# Side-chain changes in a minibinder against the ArfA BON domain

The target is the BON domain of ArfA, a peptidoglycan-binding protein from Mycobacterium tuberculosis. The site consists of an exposed β-strand edge, its neighbouring loops and an adjacent helical surface.

Target sequence: DPVVRSLDFSSAEPVFTASVPIPDFGLKVERDTVTLTGTAPSSEHKDAVKRAATSTWPDMKIVNNIEVTG

Starting binder, 81 residues: SDIEVEITVSSNGILVMVVTISKNFTVALALKILKDLVRAFRKVVKEYRKQGKLTKKLEKKFEKEVKKILKKYRKEIKKAQ

Computed backbone of the complex, before any changes:
């Protein structure tokens, strides 16, 4: 039973991000820019991934190139 | 081939890393792995700037760090299937 008790990932969105796989997820790093790639089922999911990446790399610029399907 | 990591030098002489995860990982697991990979890459960028080029020795050093990182997450990667 995956996610409600595992908020120990310690972001406001661990249930949301932990339970949603993103096919072909990846990134490109150049200088201090991280460009996110992949697909997401909604713009809410795409935005949540950018927020998680921003928390992960607060000193880098996050460009969100994830495509929304559906 | 679940996770592909490549470093290259752009036409502007900037070292670039591209990571593609072909397995259906949760975002949480993907970010743990990517965080370690970005950290290893930034160390390589520092050495690249000192040497002025991407030597074979530096490529091998990075490759060894990538293998170590992926081995660290081996059980979690297997479970994601």
């Amino acid at each position: 039973d995956p996610v409600v008790r595992s908020l120990d990932f310690s972001s406001a969105e661990p249930v949301f991000t932990a339970s949603v796989p993103i096919p072909d997820f990846g990134l490109k790093v150049e200088r201090d820019t991280v460009t996110l790639t992949g697909t997401a089922p909604s713009s809410e999911h795409k935005d949540a991934v950018k927020r998680a990446a921003t928390s992960t790399w607060p000193d880098m610029k996050i460009v969100n190139n994830i495509e929304v399907t559906g | 081939s679940d996770i592909e990591v490549e470093i290259t030098v752009s036409s502007n002489g900037i070292l670039v890393m591209v990571v593609t995860i072909s397995k259906n990982f949760t975002v949480a697991l993907a970010l743990k792995i990517l965080k370690d990979l970005v950290r290893a890459f930034r160390k390589v960028v520092k050495e690249y700037r000192k040497q002025g080029k991407l030597t074979k020795k530096l490529e091998k050093k990075f490759e060894k760090e990538v293998k170590k990182i992926l081995k660290k997450y081996r059980k979690e990667i297997k479970k994601a299937q």

All structures and binding outcomes here are computed predictions, not laboratory measurements.

The binder's second strand pairs with the target's edge, its M17, V19 and I21 making backbone hydrogen bonds to target V29, L27 and F25. Its first helix covers a hydrophobic patch formed by target F25, L27 and W57. Each round applies several changes to the best binder so far, the incumbent.

## Round 1: I14H/V16W/I21N/A30Y

Binder I14 lies against target E30 and R31, V16 against K28 and E30, and I21 and A30 both meet F25. The changes are predicted to be very harmful and are discarded. All the new residues form hydrogen bonds, but binder V19, L31 and L34 lose some packing. The polar contacts may not repay that loss.

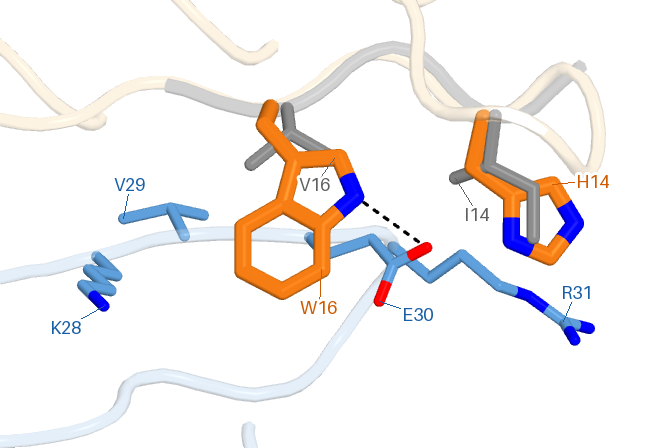
V16W and I14H beside target K28, E30 and R31, with old side chains gray, new ones orange and target residues blue. Throughout, dashed lines are the polar contacts of just the one model drawn; a bond that most other predictions lack is treated as absent in the text.

## Round 2: V18T/V27L/L58I

Binder V18 rests on target K28, V27 sits among T17, I22 and V49, and L58 has no lasting contact. Predicted binding is about the same, so the incumbent stays. T18 hardly reaches the target, while L27 meets target A18, S19, F25 and V49 in a shifted pose, apparently an even exchange.

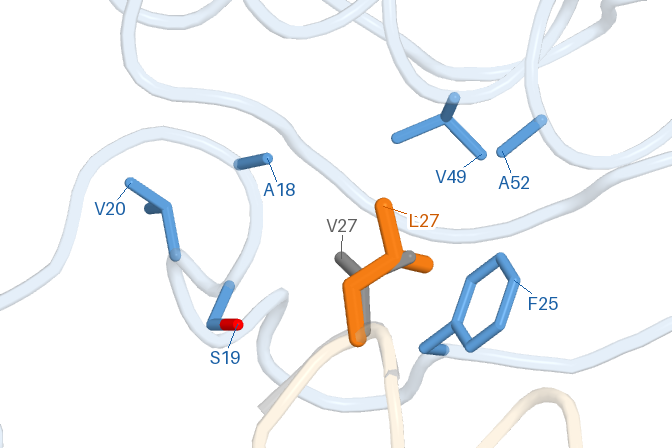
V27L near target A18, S19, F25 and V49, with the old binder laid onto the new pose.

## Round 3: M17W/S22Y/V38D

Binder M17 pairs with target V29, S22 grazes D24, and V38 covers L27 and W57. This variant is predicted to bind far more weakly and is dropped. It cannot be placed reliably, so its contacts are unknown. Burying aspartate against a hydrophobic patch is one plausible cost, and the added aromatic bulk is another.

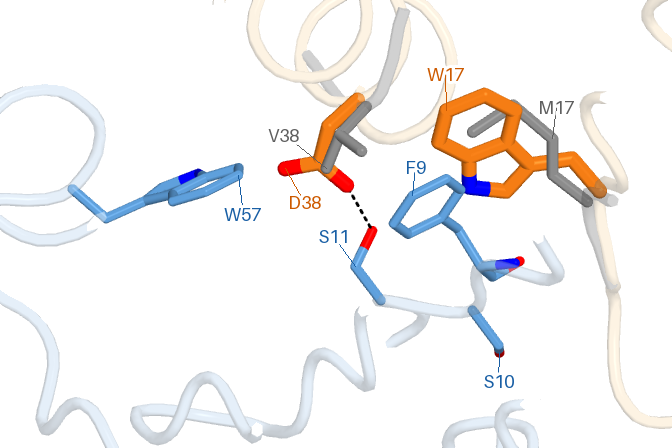
M17W and V38D with target F9, S10, S11 and W57, the old binder laid onto the new pose.

## Round 4: V16T/V19I/V66I

Binder V16 contacts target K28 and E30, V19 contacts L27, and V66 lies outside the interface. The set is predicted to be harmful and is not kept. T16 trades packing on target E30 for a hydrogen bond, I19 preserves the pairing, and binder N24 leaves target P21. Lost packing may be responsible.

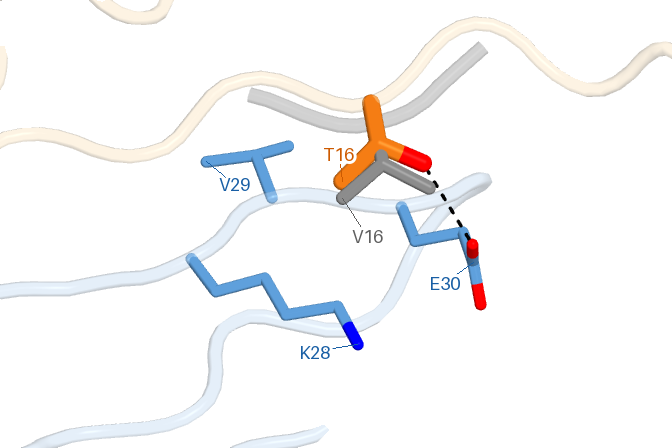
V16T beside target K28, V29 and E30.

## Round 5: F25L/A30L/L34G

Binder F25 skims target P21 and I22. Binder A30 and L34 cover the target's own F25, with L34 also reaching L27 and W57. The changes are predicted to be harmless, and the starting design remains. G34 gives up most of that packing, perhaps offset by L30 reaching target I22 and L25 bonding to its backbone.

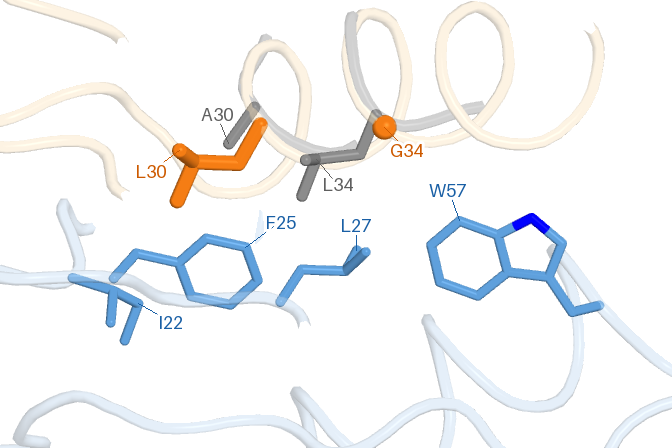
L34G and A30L near target I22, F25, L27 and W57.

## Round 6: V18T/T20N/L34G/R42K

Binder V18 touches target K28, T20 brushes F25 and G26, L34 covers the hydrophobic patch, and R42 forms salt bridges with D32 and D59. The variant is predicted to bind more tightly and becomes the incumbent.

Binder K42 now rests on target M60 and M17 on V29, while T18, N20 and G34 make only marginal contact. Removing leucine might let the helix settle more comfortably, although glycine usually destabilizes helices. L34G brings no net gain in round 5, however, so the credit belongs to the combination.

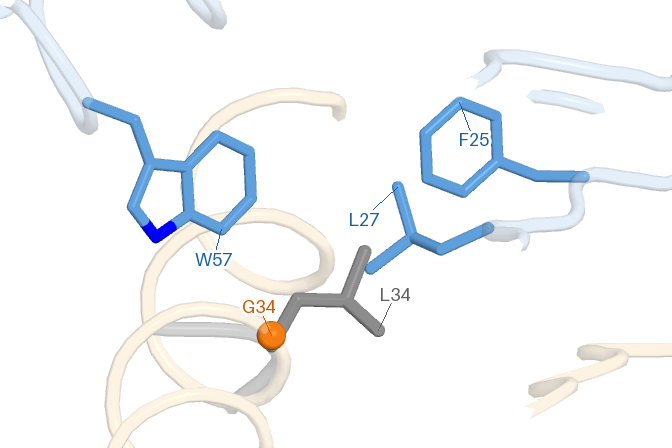
L34G facing target F25, L27 and W57.

## Round 7: T18Y/S22L/K42F

Binder T18 and S22 only graze the target, and K42 lies on its M60. The changes are predicted to be neutral and are not retained. Y18 reaches target K28, F42 spans V29 and M60, and L22 makes no stable contact. Extra packing here seems to add little.

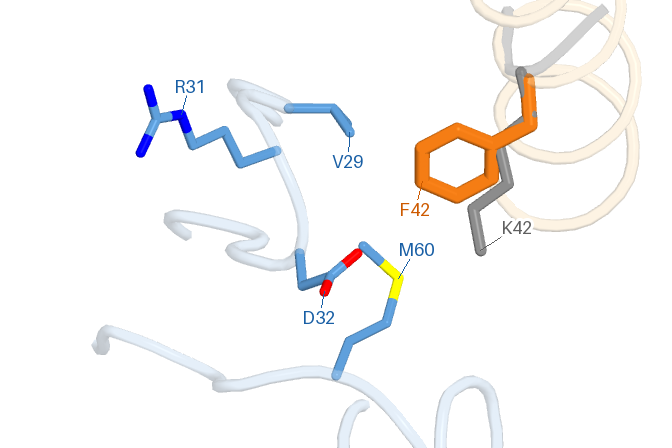
K42F near target V29, D32 and M60.

## Round 8: S10D/V16P/F25L

Binder S10 sits near target E30, V16 contacts K28 and E30, and F25 bonds to the backbone of I22. Predicted binding hardly moves, and the incumbent holds. P16 and L25 preserve those contacts. D10 brings a like charge near target E30, possibly balanced by a new backbone bond from binder A28 to target A18.

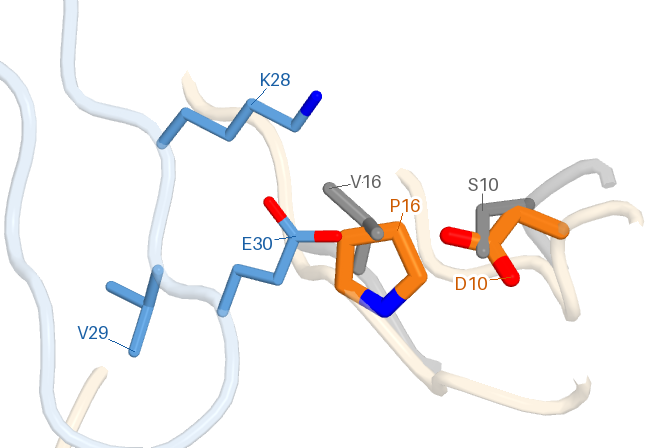
V16P and S10D beside target K28, V29 and E30.

## Round 9: T18E/N20K/A30L/G34A

Of these binder residues, only A30 makes firm contact, with target F25. The set is predicted to be harmless but does not displace the incumbent. E18 meets target K28, L30 adds I22, A34 reaches W57, and K20 stays peripheral. Position 34 appears to have room for a methyl group.

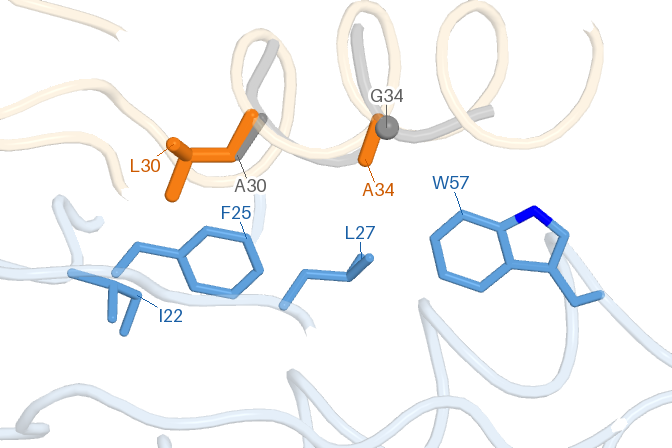
A30L and G34A near target I22, F25, L27 and W57.

## Round 10: V16W/V27L/G34Y

Binder V16 lies on target K28 and E30, V27 among T17, I22 and V49, and G34 just within reach of L27 and W57. The variant is predicted to bind more weakly and is set aside. W16 keeps its neighbours and Y34 covers the hydrophobic patch, but L27 lacks valine's backbone bond to target V20. The added bulk may disturb the fit.

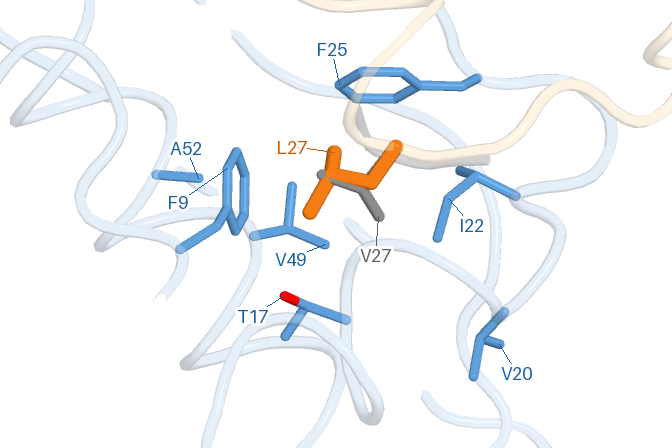
V27L among target T17, V20, I22, F25 and V49.

## Round 11: I14N/F25M/V44A

Binder I14 lies against the charged target residues E30 and R31, F25 bonds to the backbone of I22, and A44 replaces a valine outside the interface. The changes are predicted to be helpful and are carried forward.

N14 retains the packing and adds a hydrogen bond to target E30, which binder S10 now also bonds. M25 keeps the backbone link. An amide probably suits this charged corner better than a hydrocarbon, although N14 is not tested alone.

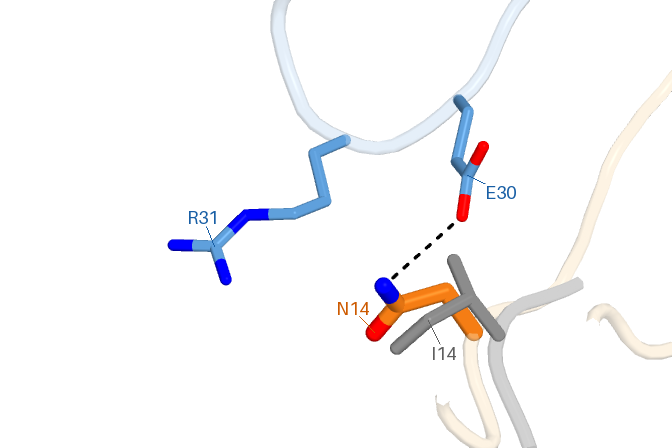
I14N beside target E30 and R31.

## Round 12: N14R/T18Q/K35Q

Binder N14 bonds to target E30, T18 skims L27 and K28, and K35 rests on T56. Predicted binding is essentially unchanged, leaving the incumbent in place. R14 loses the hydrogen bond and approaches the like-charged target R31, while Q35 stays on T56. New bonds from binder Q18 and I21 to the target backbone may compensate.

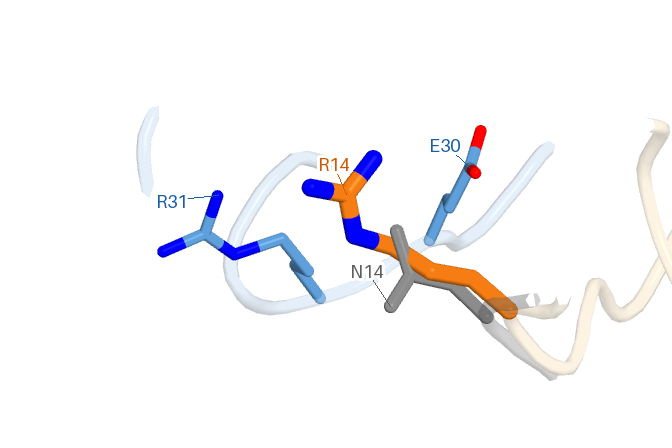
N14R beside target E30 and R31.

## Round 13: S11A/N14I/T18E/G34L

Binder N14 engages target E30 and R31, T18 and G34 touch only lightly, and S11 has no steady partner. This combination is predicted to be harmful and is discarded. L34 regains the hydrophobic patch and E18 meets target K28, but binder positions 10 and 14 stop bonding to target E30, and binder V27 leaves target V49. These losses plausibly outweigh the recovered packing.

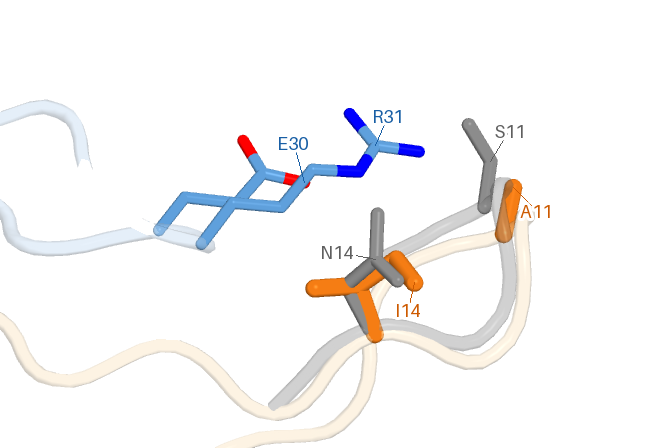
N14I and S11A with target E30 and R31.

## Round 14: A30N/R39K/E63R

Binder A30 contacts target F25, whereas R39 and E63 have no persistent target contact. The variant is predicted to bind slightly more tightly and becomes the incumbent. N30 still lies on target F25, and K39 and R63 remain unengaged. The contacts do not explain this small gain.

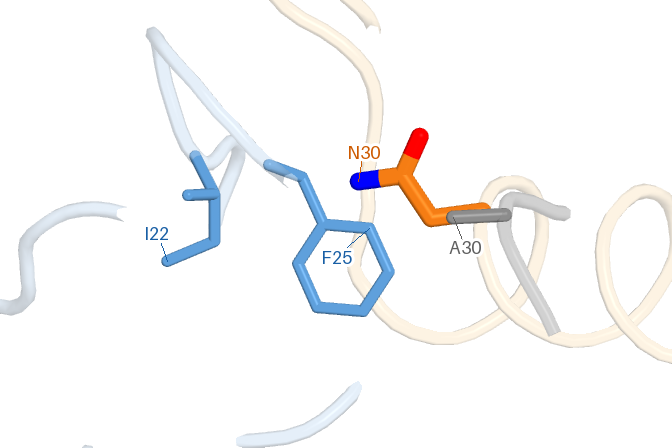
A30N near target I22 and F25.

## Round 15: V19N/I21F/V38M

Binder V19 and I21 pair with and lie against target L27 and F25, while V38 contacts W57 and M60. Weaker binding is predicted, so the incumbent stands. The strand pairing survives and F21 and M38 reach further, but binder M25 and V27 lose target I22, and V27 also loses V49. Larger side chains may displace this region, and burying the polar N19 may add a cost.

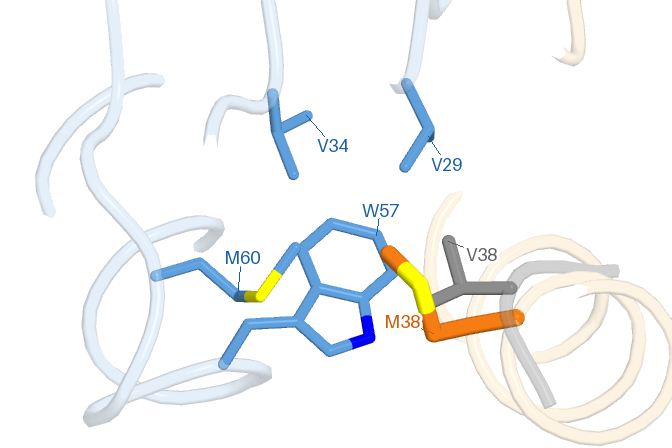
V38M among target V29, V34, W57 and M60.

## Round 16: N14I/M25F/N30A/G34L

These changes restore starting residues. Beforehand, binder N14 bonds to target E30 and M25 to I22, N30 rests on F25, and G34 grazes L27 and W57. The reversion is predicted to be very harmful and is rejected. The pose shifts, taking binder F25 and A30 to target D8 and L7, and the hydrogen bonds to target E30 disappear. As in round 13, combining I14 with L34 seems unfavorable, though neither is isolated.

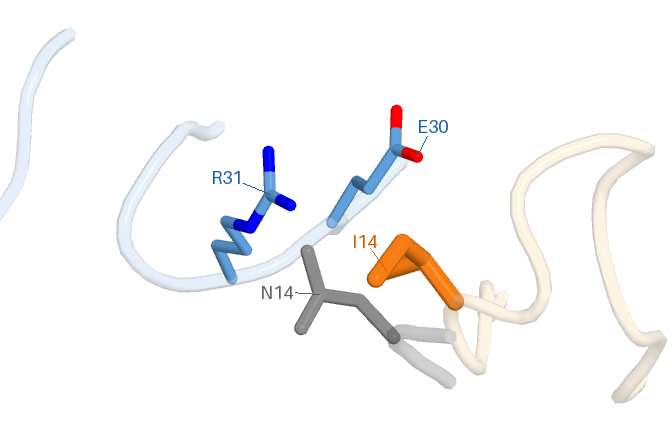
N14I beside target E30 and R31.

## The resulting design

The best design comes from round 14 and is predicted to bind far more tightly than the start, with a confidently modelled interface. It carries I14N/V18T/T20N/F25M/A30N/L34G/R39K/R42K/V44A/E63R.

Final sequence: SDIEVEITVSSNGNLVMTVNISKNMTVALNLKIGKDLVKAFKKAVKEYRKQGKLTKKLEKKFRKEVKKILKKYRKEIKKAQ

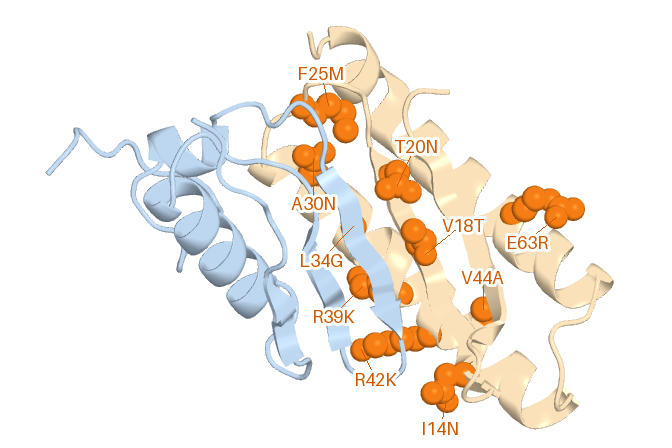
The final complex, with the target pale blue, the binder pale orange and side chains that differ from the start as orange spheres.

## What the target wants from a binder

The predictions favor a strand whose positions 17, 19 and 21 pair with target V29, L27 and F25 and carry moderately sized hydrophobic side chains. Backbone bonds from binder positions 25 and 27 to target I22 and V20 extend this seam. On the helix, binder V27, L31, V38 and F41 supply nonpolar packing, while K35 and K42 rest on target T56 and M60.

They also favor a small residue, glycine or alanine, at binder position 34, and neutral hydrogen-bonding residues, S10 and N14, facing target E30. Binder position 18 tolerates varied chemistry.

The changes to avoid are those found in designs predicted to bind more weakly: restoring bulk at position 34 or isoleucine at 14, placing tryptophan at 16 or 17, and putting polar or charged residues at 19, 21 or 38. Because every round combines changes, each of these preferences is an inference.